# Side-chain edits to a minibinder against RdgC

The target is the recombination-associated protein RdgC from Myxococcota, and the sequence used here may be a single domain of it.

Target sequence: MDYVDRIERARFLGREFLVWLWHESEAKEGVLTLSNGEACEVWLEAQLTLVGAEDEKSESKLKSAMPSASPEAKEALRQGKLPIKAKLRIARGTQTWGFLLNADTLSIASVQIPALLREENDEKFYERMELVETLETILDDLLGQFLELRTSETWDGRVMPQLRDWVRAA

Starting binder, a 63-residue minibinder: MKEIHKEIWEEIKKLFDPYLKNFNWPRMRRVSKALRELKKAAVEGDDEKVAELVEELLDLMLN

Modelled complex:
Amino acid sequence: MDYVDRIERARFLGREFLVWLWHESEAKEGVLTLSNGEACEVWLEAQLTLVGAEDEKSESKLKSAMPSASPEAKEALRQGKLPIKAKLRIARGTQTWGFLLNADTLSIASVQIPALLREENDEKFYERMELVETLETILDDLLGQFLELRTSETWDGRVMPQLRDWVRAA
Amino acid sequence: MKEIHKEIWEEIKKLFDPYLKNFNWPRMRRVSKALRELKKAAVEGDDEKVAELVEELLDLMLN
């Protein structure tokens, strides 16, 4: 079984991606760097759902301005729960996207895109499509960064200890 | 652009907003590429390419 098949079968990799993204956002005060050097803001806000690894009905649903900063969210992580759904806000320059991410399916719901500037119907259609493509490119970049770390020799020796220390220090 | 190709383009565009309500983001890259290629094929009057891209878009956005 090659690595791609393993990722596709292992729902927990999407959940680990959300944990990593959560940590990176908090540690870097929301400002992450894309592979091309551009900065973007990433925040987990408004909604966060975590489930237990062996009992997915053991669920923590948190709704507040910033549930990812709450003691309840950190306690859920310490109990071994993993995020399965998170509402994300991503900003680049003056452009802001909002959406609900499902970690198990990599699906996006309720996407909010930056305000359209075009007036004509076809131009508005293309502008809307381009704004969703920009979001996809940002997410592909962030997921790619995570997967590179996750499959690297530094994961167990450095990244996982950092994540454990972060959860414990809450 | 042929009238039939204009009608096809308008109908395919109508699928995009419902698709955005809940979509798998890795697949979106294929959707947006196919949408651009469909418009280009329609402007060029390429019947075979339009038909091919319509089939691909219906599969990507509805299945």
């Amino acid at each position: 079984m090659d690595y791609v098949d393993r990722i596709e079968r292992a729902r927990f990799l999407g959940r680990e991606f959300l944990v990593w993204l959560w940590h990176e956002s908090e540690a870097k005060e929301g400002v992450l760097t894309l592979s091309n050097g551009e900065a973007c803001e990433v925040w987990l806000e408004a909604q966060l759902t975590l489930v237990g690894a062996e009992d997915e009905k053991s669920e923590s649903k948190l709704k507040s301005a910033m549930p990812s900063a709450s003691p309840e969210a950190k306690e859920a992580l310490r109990q071994g729960k993993l995020p399965i759904k998170a509402k994300l806000r991503i900003a680049r320059g003056t452009q802001t996207w909002g959406f609900l991410l499902n970690a198990d399916t990599l699906s996006i719901a309720s996407v909010q895109i930056p305000a359209l500037l075009r007036e004509e119907n076809d131009e508005k259609f293309y502008e809307r499509m381009e704004l969703v493509e920009t979001l996809e490119t940002i997410l592909d970049d962030l997921l790619g960064q995570f997967l590179e770390l996750r499959t690297s020799e530094t994961w167990d020796g450095r990244v996982m200890p950092q994540l454990r220390d972060w959860v414990r220090a809450a | 652009m042929k009238e039939i190709h204009k009608e096809i383009w308008e109908e395919i565009k109508k699928l995009f907003d419902p698709y955005l309500k809940n979509f798998n983001w890795p697949r979106m890259r294929r959707v947006s590429k196919a949408l651009r290629e469909l418009k280009k094929a329609a402007v060029e009057g390429d019947d075979e390419k339009v038909a091919e891209l319509v089939e691909e878009l219906l599969d990507l956005m509805l299945n």

The site has two parts: a target helix running from N121 to about L139, and a short strand, L106 to A109, with its flanking loops. The binder meets it with two helices and a brief strand between them. All structures and binding effects here are computed predictions, not measurements. Each variant edits the running best, which is at first the starting binder.

## 1. F23Q

F23, on the binder's strand, makes a backbone hydrogen bond with the target's I108 and rests its ring against I108, V111 and V132. With F23Q, the binder is expected to bind far less tightly. The variant cannot be placed reliably on the target, so its contacts are unknown. A polar amide is probably a poor replacement for a ring among these nonpolar side chains.

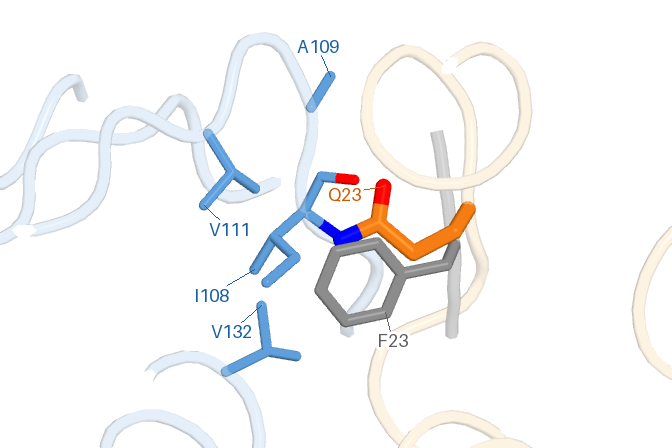
F23Q beside the target's I108, A109, V111 and V132, with the old side chain in gray, the new one in orange and target residues in blue. In every panel, a dashed line is a polar contact in that particular model; only those that persist from model to model count as bonds in the text.

## 2. D17Y

D17, in the binder's first helix, forms a salt bridge with the target's R128. In a word, the predicted binding of D17Y is worse. No trustworthy pose emerges, but tyrosine lacks the negative charge that pairs with arginine, which may account for the loss.

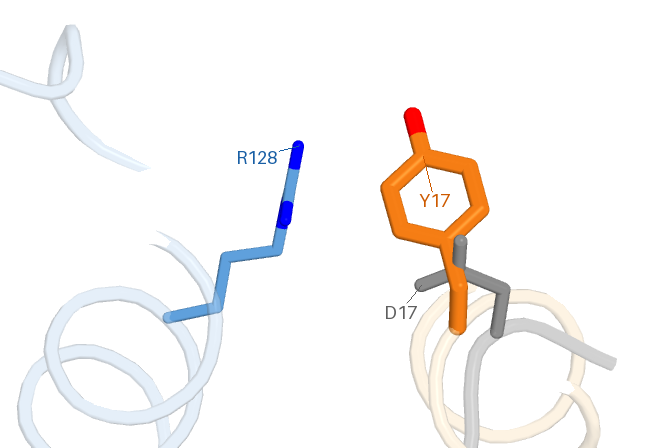
D17Y and the target's R128.

## 3. F23K

This edit puts lysine in place of the binder ring that lies against the target's I108, V111 and V132. For the F23K variant, we'd expect binding to be much weaker than the running best's. Its position on the target is uncertain. Together with F23Q, it suggests that this hydrophobic patch resists polar groups, charged or not.

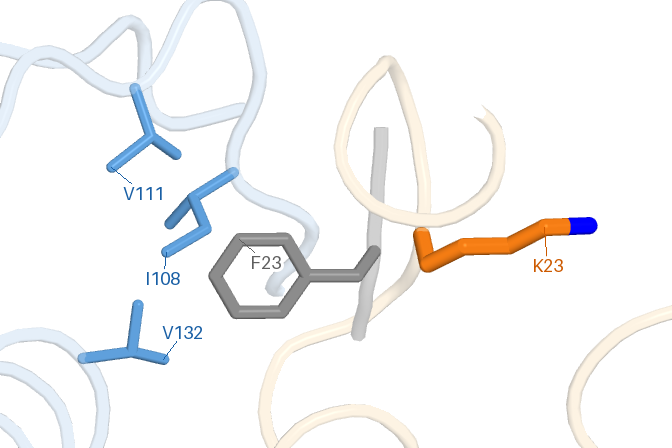
F23K with the target's I108, V111 and V132.

## 4. K39L

K39, in the binder's second helix, makes a salt bridge with the target's D122. Per the model, binding after K39L moves downward relative to the running best. There is no dependable structure to inspect. Leucine cannot pair with aspartate, so the missing positive charge is the likely cost.

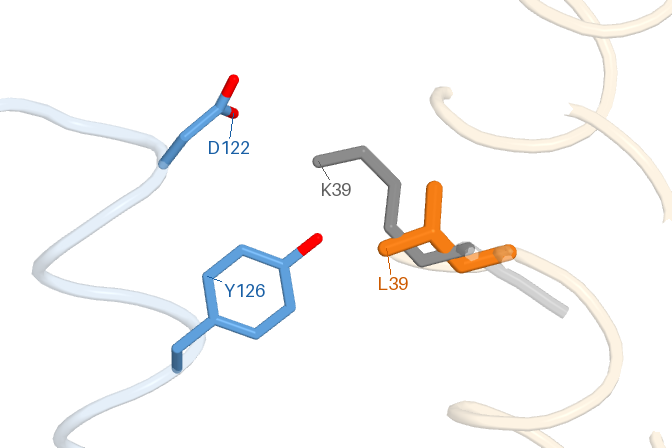
K39L near the target's D122 and Y126.

## 5. W25F

W25, at the start of the binder's second helix, lies against the target's L101, L106, I108, E136, L139 and L143. It also hydrogen-bonds to the target's D140 and, through the backbone, to L106. The W25F variant looks, in the prediction, like a worse binder than the running best. Its pose is unresolved. Phenylalanine is smaller and lacks the indole NH, so reduced coverage or the loss of that donor could be responsible.

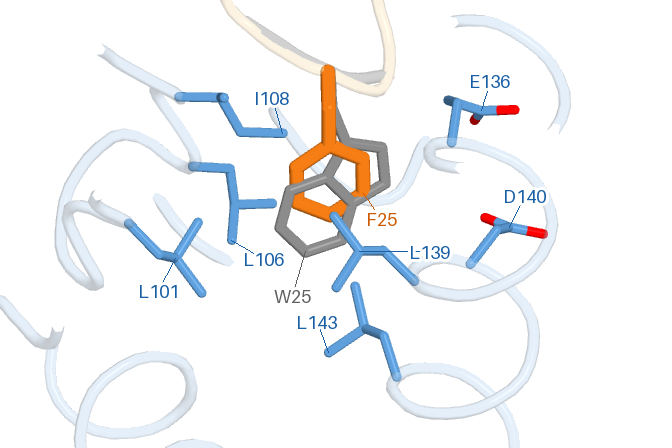
W25F among the target's L101, L106, I108, E136, L139, D140 and L143.

## 6. M28V

M28, in the binder's second helix, touches the target's V132 and E136. The M28V variant's predicted binding outperforms the running best's. Valine keeps both neighbors, and the binder's P26 gains contact with the target's V4. A compact, less flexible side chain may let the helix seat better, though the contacts offer only a hint. M28V is carried forward.

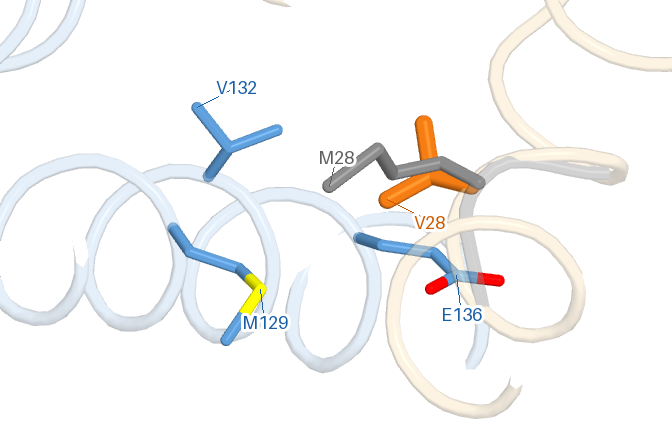
M28V beside the target's M129, V132 and E136.

## 7. W25I

Here isoleucine replaces the binder tryptophan that spans the target's leucine-rich patch and hydrogen-bonds to D140. With W25I, the binder is expected to bind much less tightly. No pose is reliable. Isoleucine is hydrophobic, but in this design it may leave too much of the indole's space empty, and its side chain cannot hydrogen-bond.

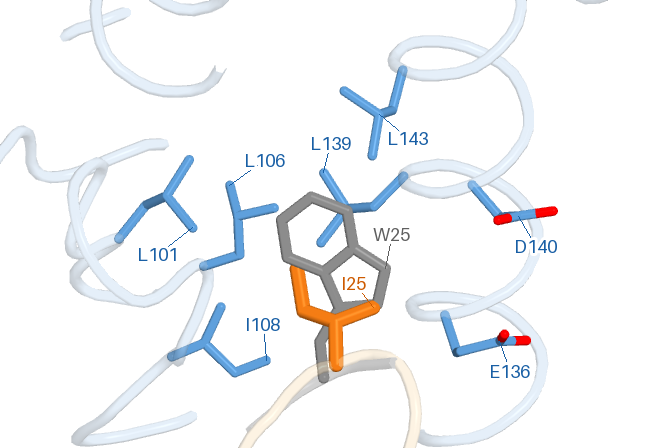
W25I with the target's L101, L106, I108, E136, L139, D140 and L143.

## 8. N22D

N22, on the binder's strand, only grazes the target's S107, I108 and A109. Summed up in a word, the forecast for N22D is worse. Aspartate makes the same faint contacts, so they don't explain the result. An added negative charge may be unwelcome near this acidic site, but that is conjecture.

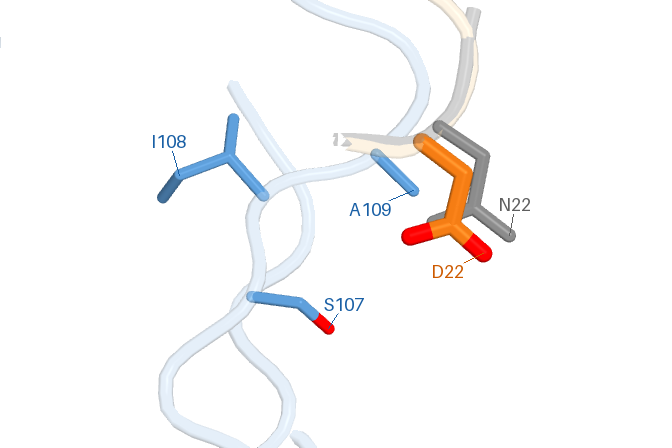
N22D alongside the target's S107, I108 and A109.

## 9. K39E

This edit reverses the charge of the binder's K39, which pairs with the target's D122. For the K39E variant, we'd expect weaker binding than the running best's. Glutamate gives up the salt bridge and instead lies against the target's Y126, hydrogen-bonding to it. That apparently does not compensate, and both K39 variants point to the value of a positive charge here.

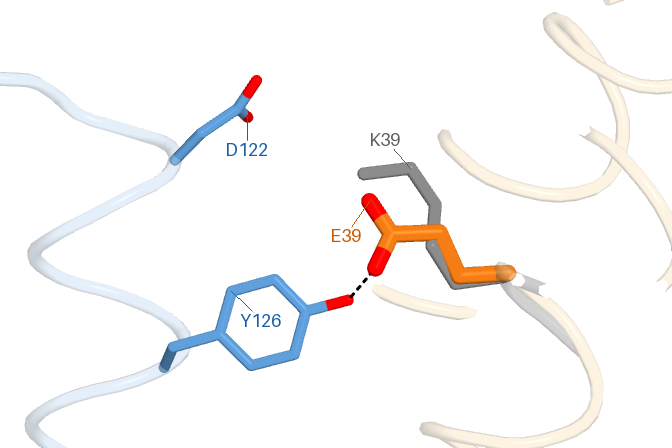
K39E with the target's D122 and Y126.

## 10. F16V

F16, in the binder's first helix, sits against the target's F125 and M129. Per the model, binding after F16V falls steeply from the running best. The complex cannot be modelled with confidence. Valine is probably too short to cover the aromatic and methionine surface that the ring reaches.

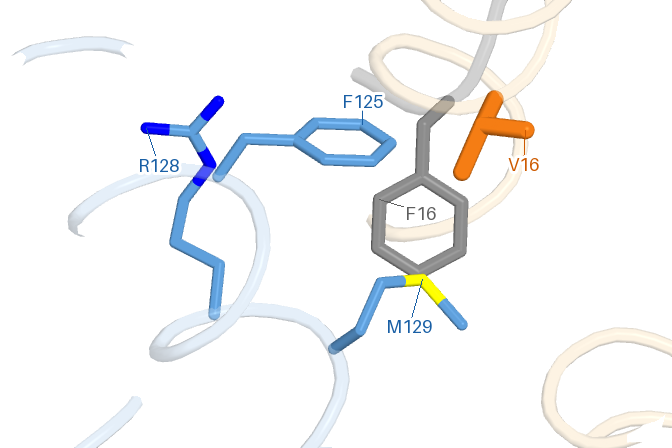
F16V facing the target's F125, R128 and M129.

## 11. K13L

K13, in the binder's first helix, forms a salt bridge with the target's D122 and also lies along F125. The K13L variant looks like a far worse binder than the running best in the prediction. Its placement is unclear. Lysine offers both a nonpolar stem for the ring and a charged tip for the aspartate, and leucine presumably can fill only the first role.

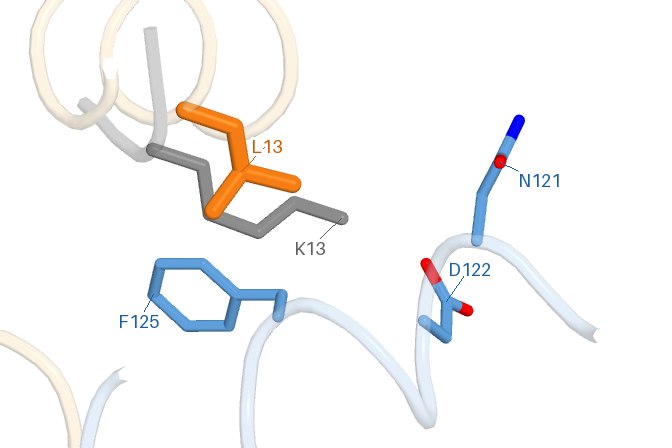
K13L near the target's N121, D122 and F125.

## 12. K21E, W25R and P26A

The binder's K21, at the end of its first helix, makes a backbone hydrogen bond with the target's S110. W25 covers the leucine-rich patch, and the binder's P26 touches the target's V4 and L106. This variant's computed binding underperforms the running best's.

E21 keeps the backbone bond. R25 lies against the target's L106, I108, E136 and L139 and forms salt bridges with E136 and D140, but loses L101, L143 and the backbone bond to L106. A26 only brushes the target's V4. Elsewhere, the binder's F23 loses the target's V132, N24 loses its hydrogen bond to the T105 backbone, and R29 loses its salt bridge with E136. The new charge pairs seem not to repay these losses, though no single edit can be blamed.

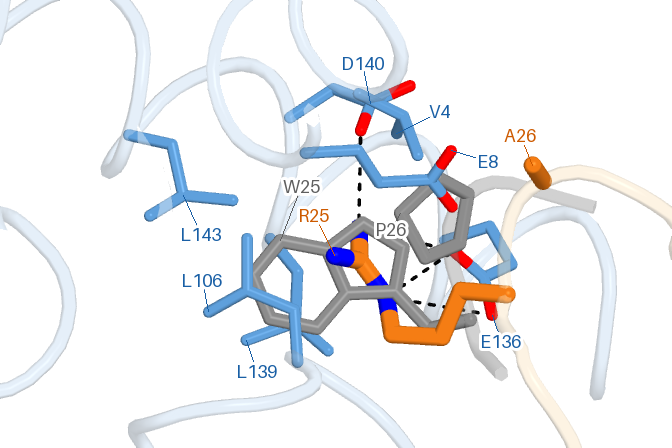
W25R and P26A with the target's V4, E8, L106, E136, L139, D140 and L143.

## 13. F16Y

This edit adds a hydroxyl to the binder ring that sits against the target's F125 and M129. With F16Y, the binder is expected to bind more tightly. Tyrosine keeps both contacts and extends to the target's R128. Set beside F16V, this suggests that the position rewards an aromatic ring with reach. F16Y joins M28V in the running best.

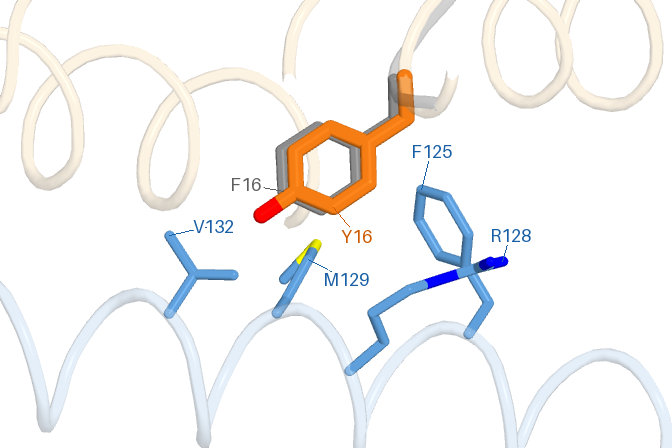
F16Y with the target's F125, R128, M129 and V132.

## 14. K21E

The binder's K21, whose backbone hydrogen-bonds to the target's S110, is now edited alone. In a word, the prediction for K21E is neutral. The backbone bond survives, although the binder's P26 loses a contact that it makes in the running best with the target's Y3. The charge likely matters little because this position engages through its main chain. The edit is not kept.

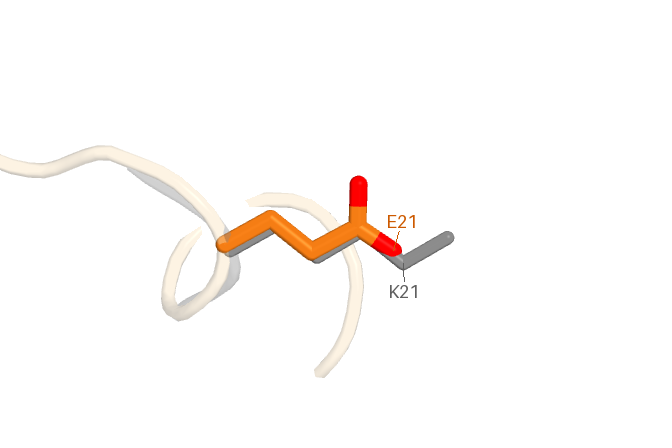
K21E, with no target residue close enough to be drawn.

## 15. W25I

Isoleucine again replaces the binder's W25 on the leucine-rich patch, this time with Y16 present. For this variant, we'd expect binding to be far weaker than the running best's. I25 touches the target's L106, I108 and E136, but loses L101, L139, L143 and the hydrogen bonds to D140 and the L106 backbone. The binder's P26 also loses the target's Y3. With its neighbors unchanged, the smaller residue appears to sit poorly.

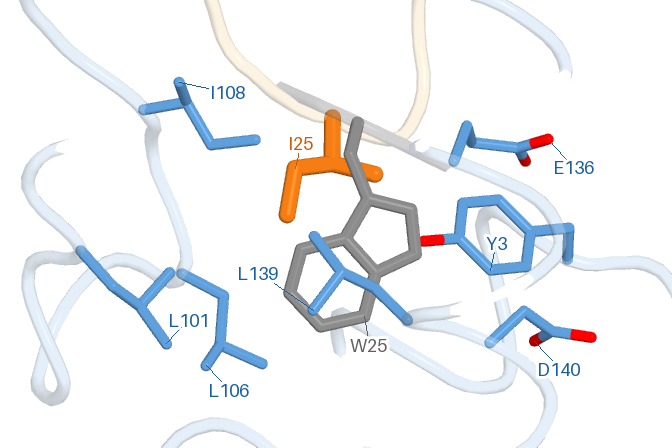
W25I among the target's Y3, L101, L106, I108, E136, L139 and D140.

## 16. K21E, W25I and L35M

Edits at the binder's K21, backbone-bonded to the target's S110, and W25, on the leucine-rich patch, are combined with one at L35, a second-helix residue touching the target's F125 and M129. Per the model, binding moves sharply downward relative to the running best.

E21 and M35 keep their predecessors' contacts, while I25 retains only the target's I108 and E136. The binder's W9 and L20 gain the target's D122 and V111 respectively, but N24 loses its bond to the T105 backbone. W25I is the likeliest cause, since it is similarly costly alone. The effect of L35M is not isolated.

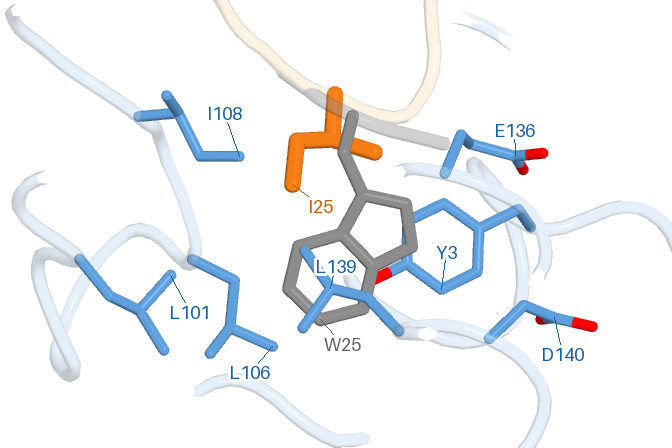
W25I in this variant, with the target's Y3, L101, L106, I108, E136, L139 and D140.

## 17. W25I, P26E and S32A

These edits all lie in the binder's second helix. W25 covers the leucine-rich patch, P26 touches the target's Y3, V4 and L106, and S32 lies against and hydrogen-bonds to the target's E133. In the prediction, this variant looks like a better binder than the running best.

I25 contacts the target's I108, E136 and L139 and preserves the backbone bond to L106, which it loses in variants 15 and 16. E26 only skims the target's L106. A32 gives up the hydrogen bond but nestles against the target's M129 and E133. Removing proline may free the backbone to accommodate isoleucine, or alanine may help the helix form and sit closer. Neither P26E nor S32A is tested alone, so the gain belongs to the set, which is carried forward.

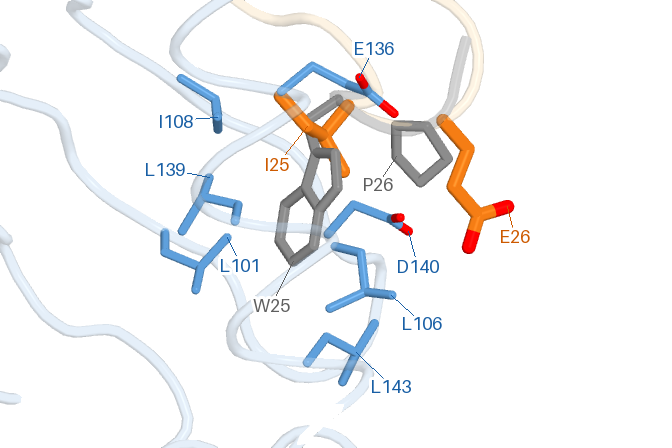
W25I and P26E with the target's L101, L106, I108, E136, L139, D140 and L143.

## The resulting design

Variant 17 is the best overall, carrying F16Y, W25I, P26E, M28V and S32A. It is predicted to bind far better than the starting binder, with a confidently modelled interface.

Final sequence: MKEIHKEIWEEIKKLYDPYLKNFNIERVRRVAKALRELKKAAVEGDDEKVAELVEELLDLMLN

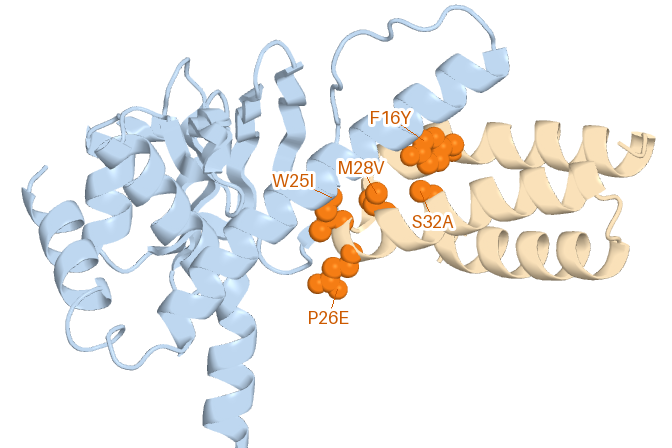
The whole final complex, with the target in pale blue, the binder in pale orange and side chains that differ from the start as orange spheres.

## What this target wants

The predictions favor aromatic rings at two binder positions: phenylalanine at 23, against the target's I108, V111 and V132, and tyrosine at 16, across the target's F125, R128 and M129. They disfavor polar replacements at 23 and a short side chain at 16.

They also favor complementary charges along the target helix, with the binder's K13 and K39 facing D122 and its D17 facing R128. Every replacement tried at these positions lowers predicted binding. The binder's R29 and R36 pair with the target's E136 and E133, though neither is tested.

Along the target's strand and loops, the final model holds hydrogen bonds from binder positions 21, 23, 24 and 25 to the backbone of S110, I108, T105 and L106. Binder position 21 tolerates a charge reversal, while aspartate at 22 is disfavored.

In the binder's second helix, the predictions favor compact valine at 28. Position 25 depends on context: tryptophan beats each lone replacement tried, and isoleucine comes out ahead only in the company of E26 and A32, so those edits are best kept together.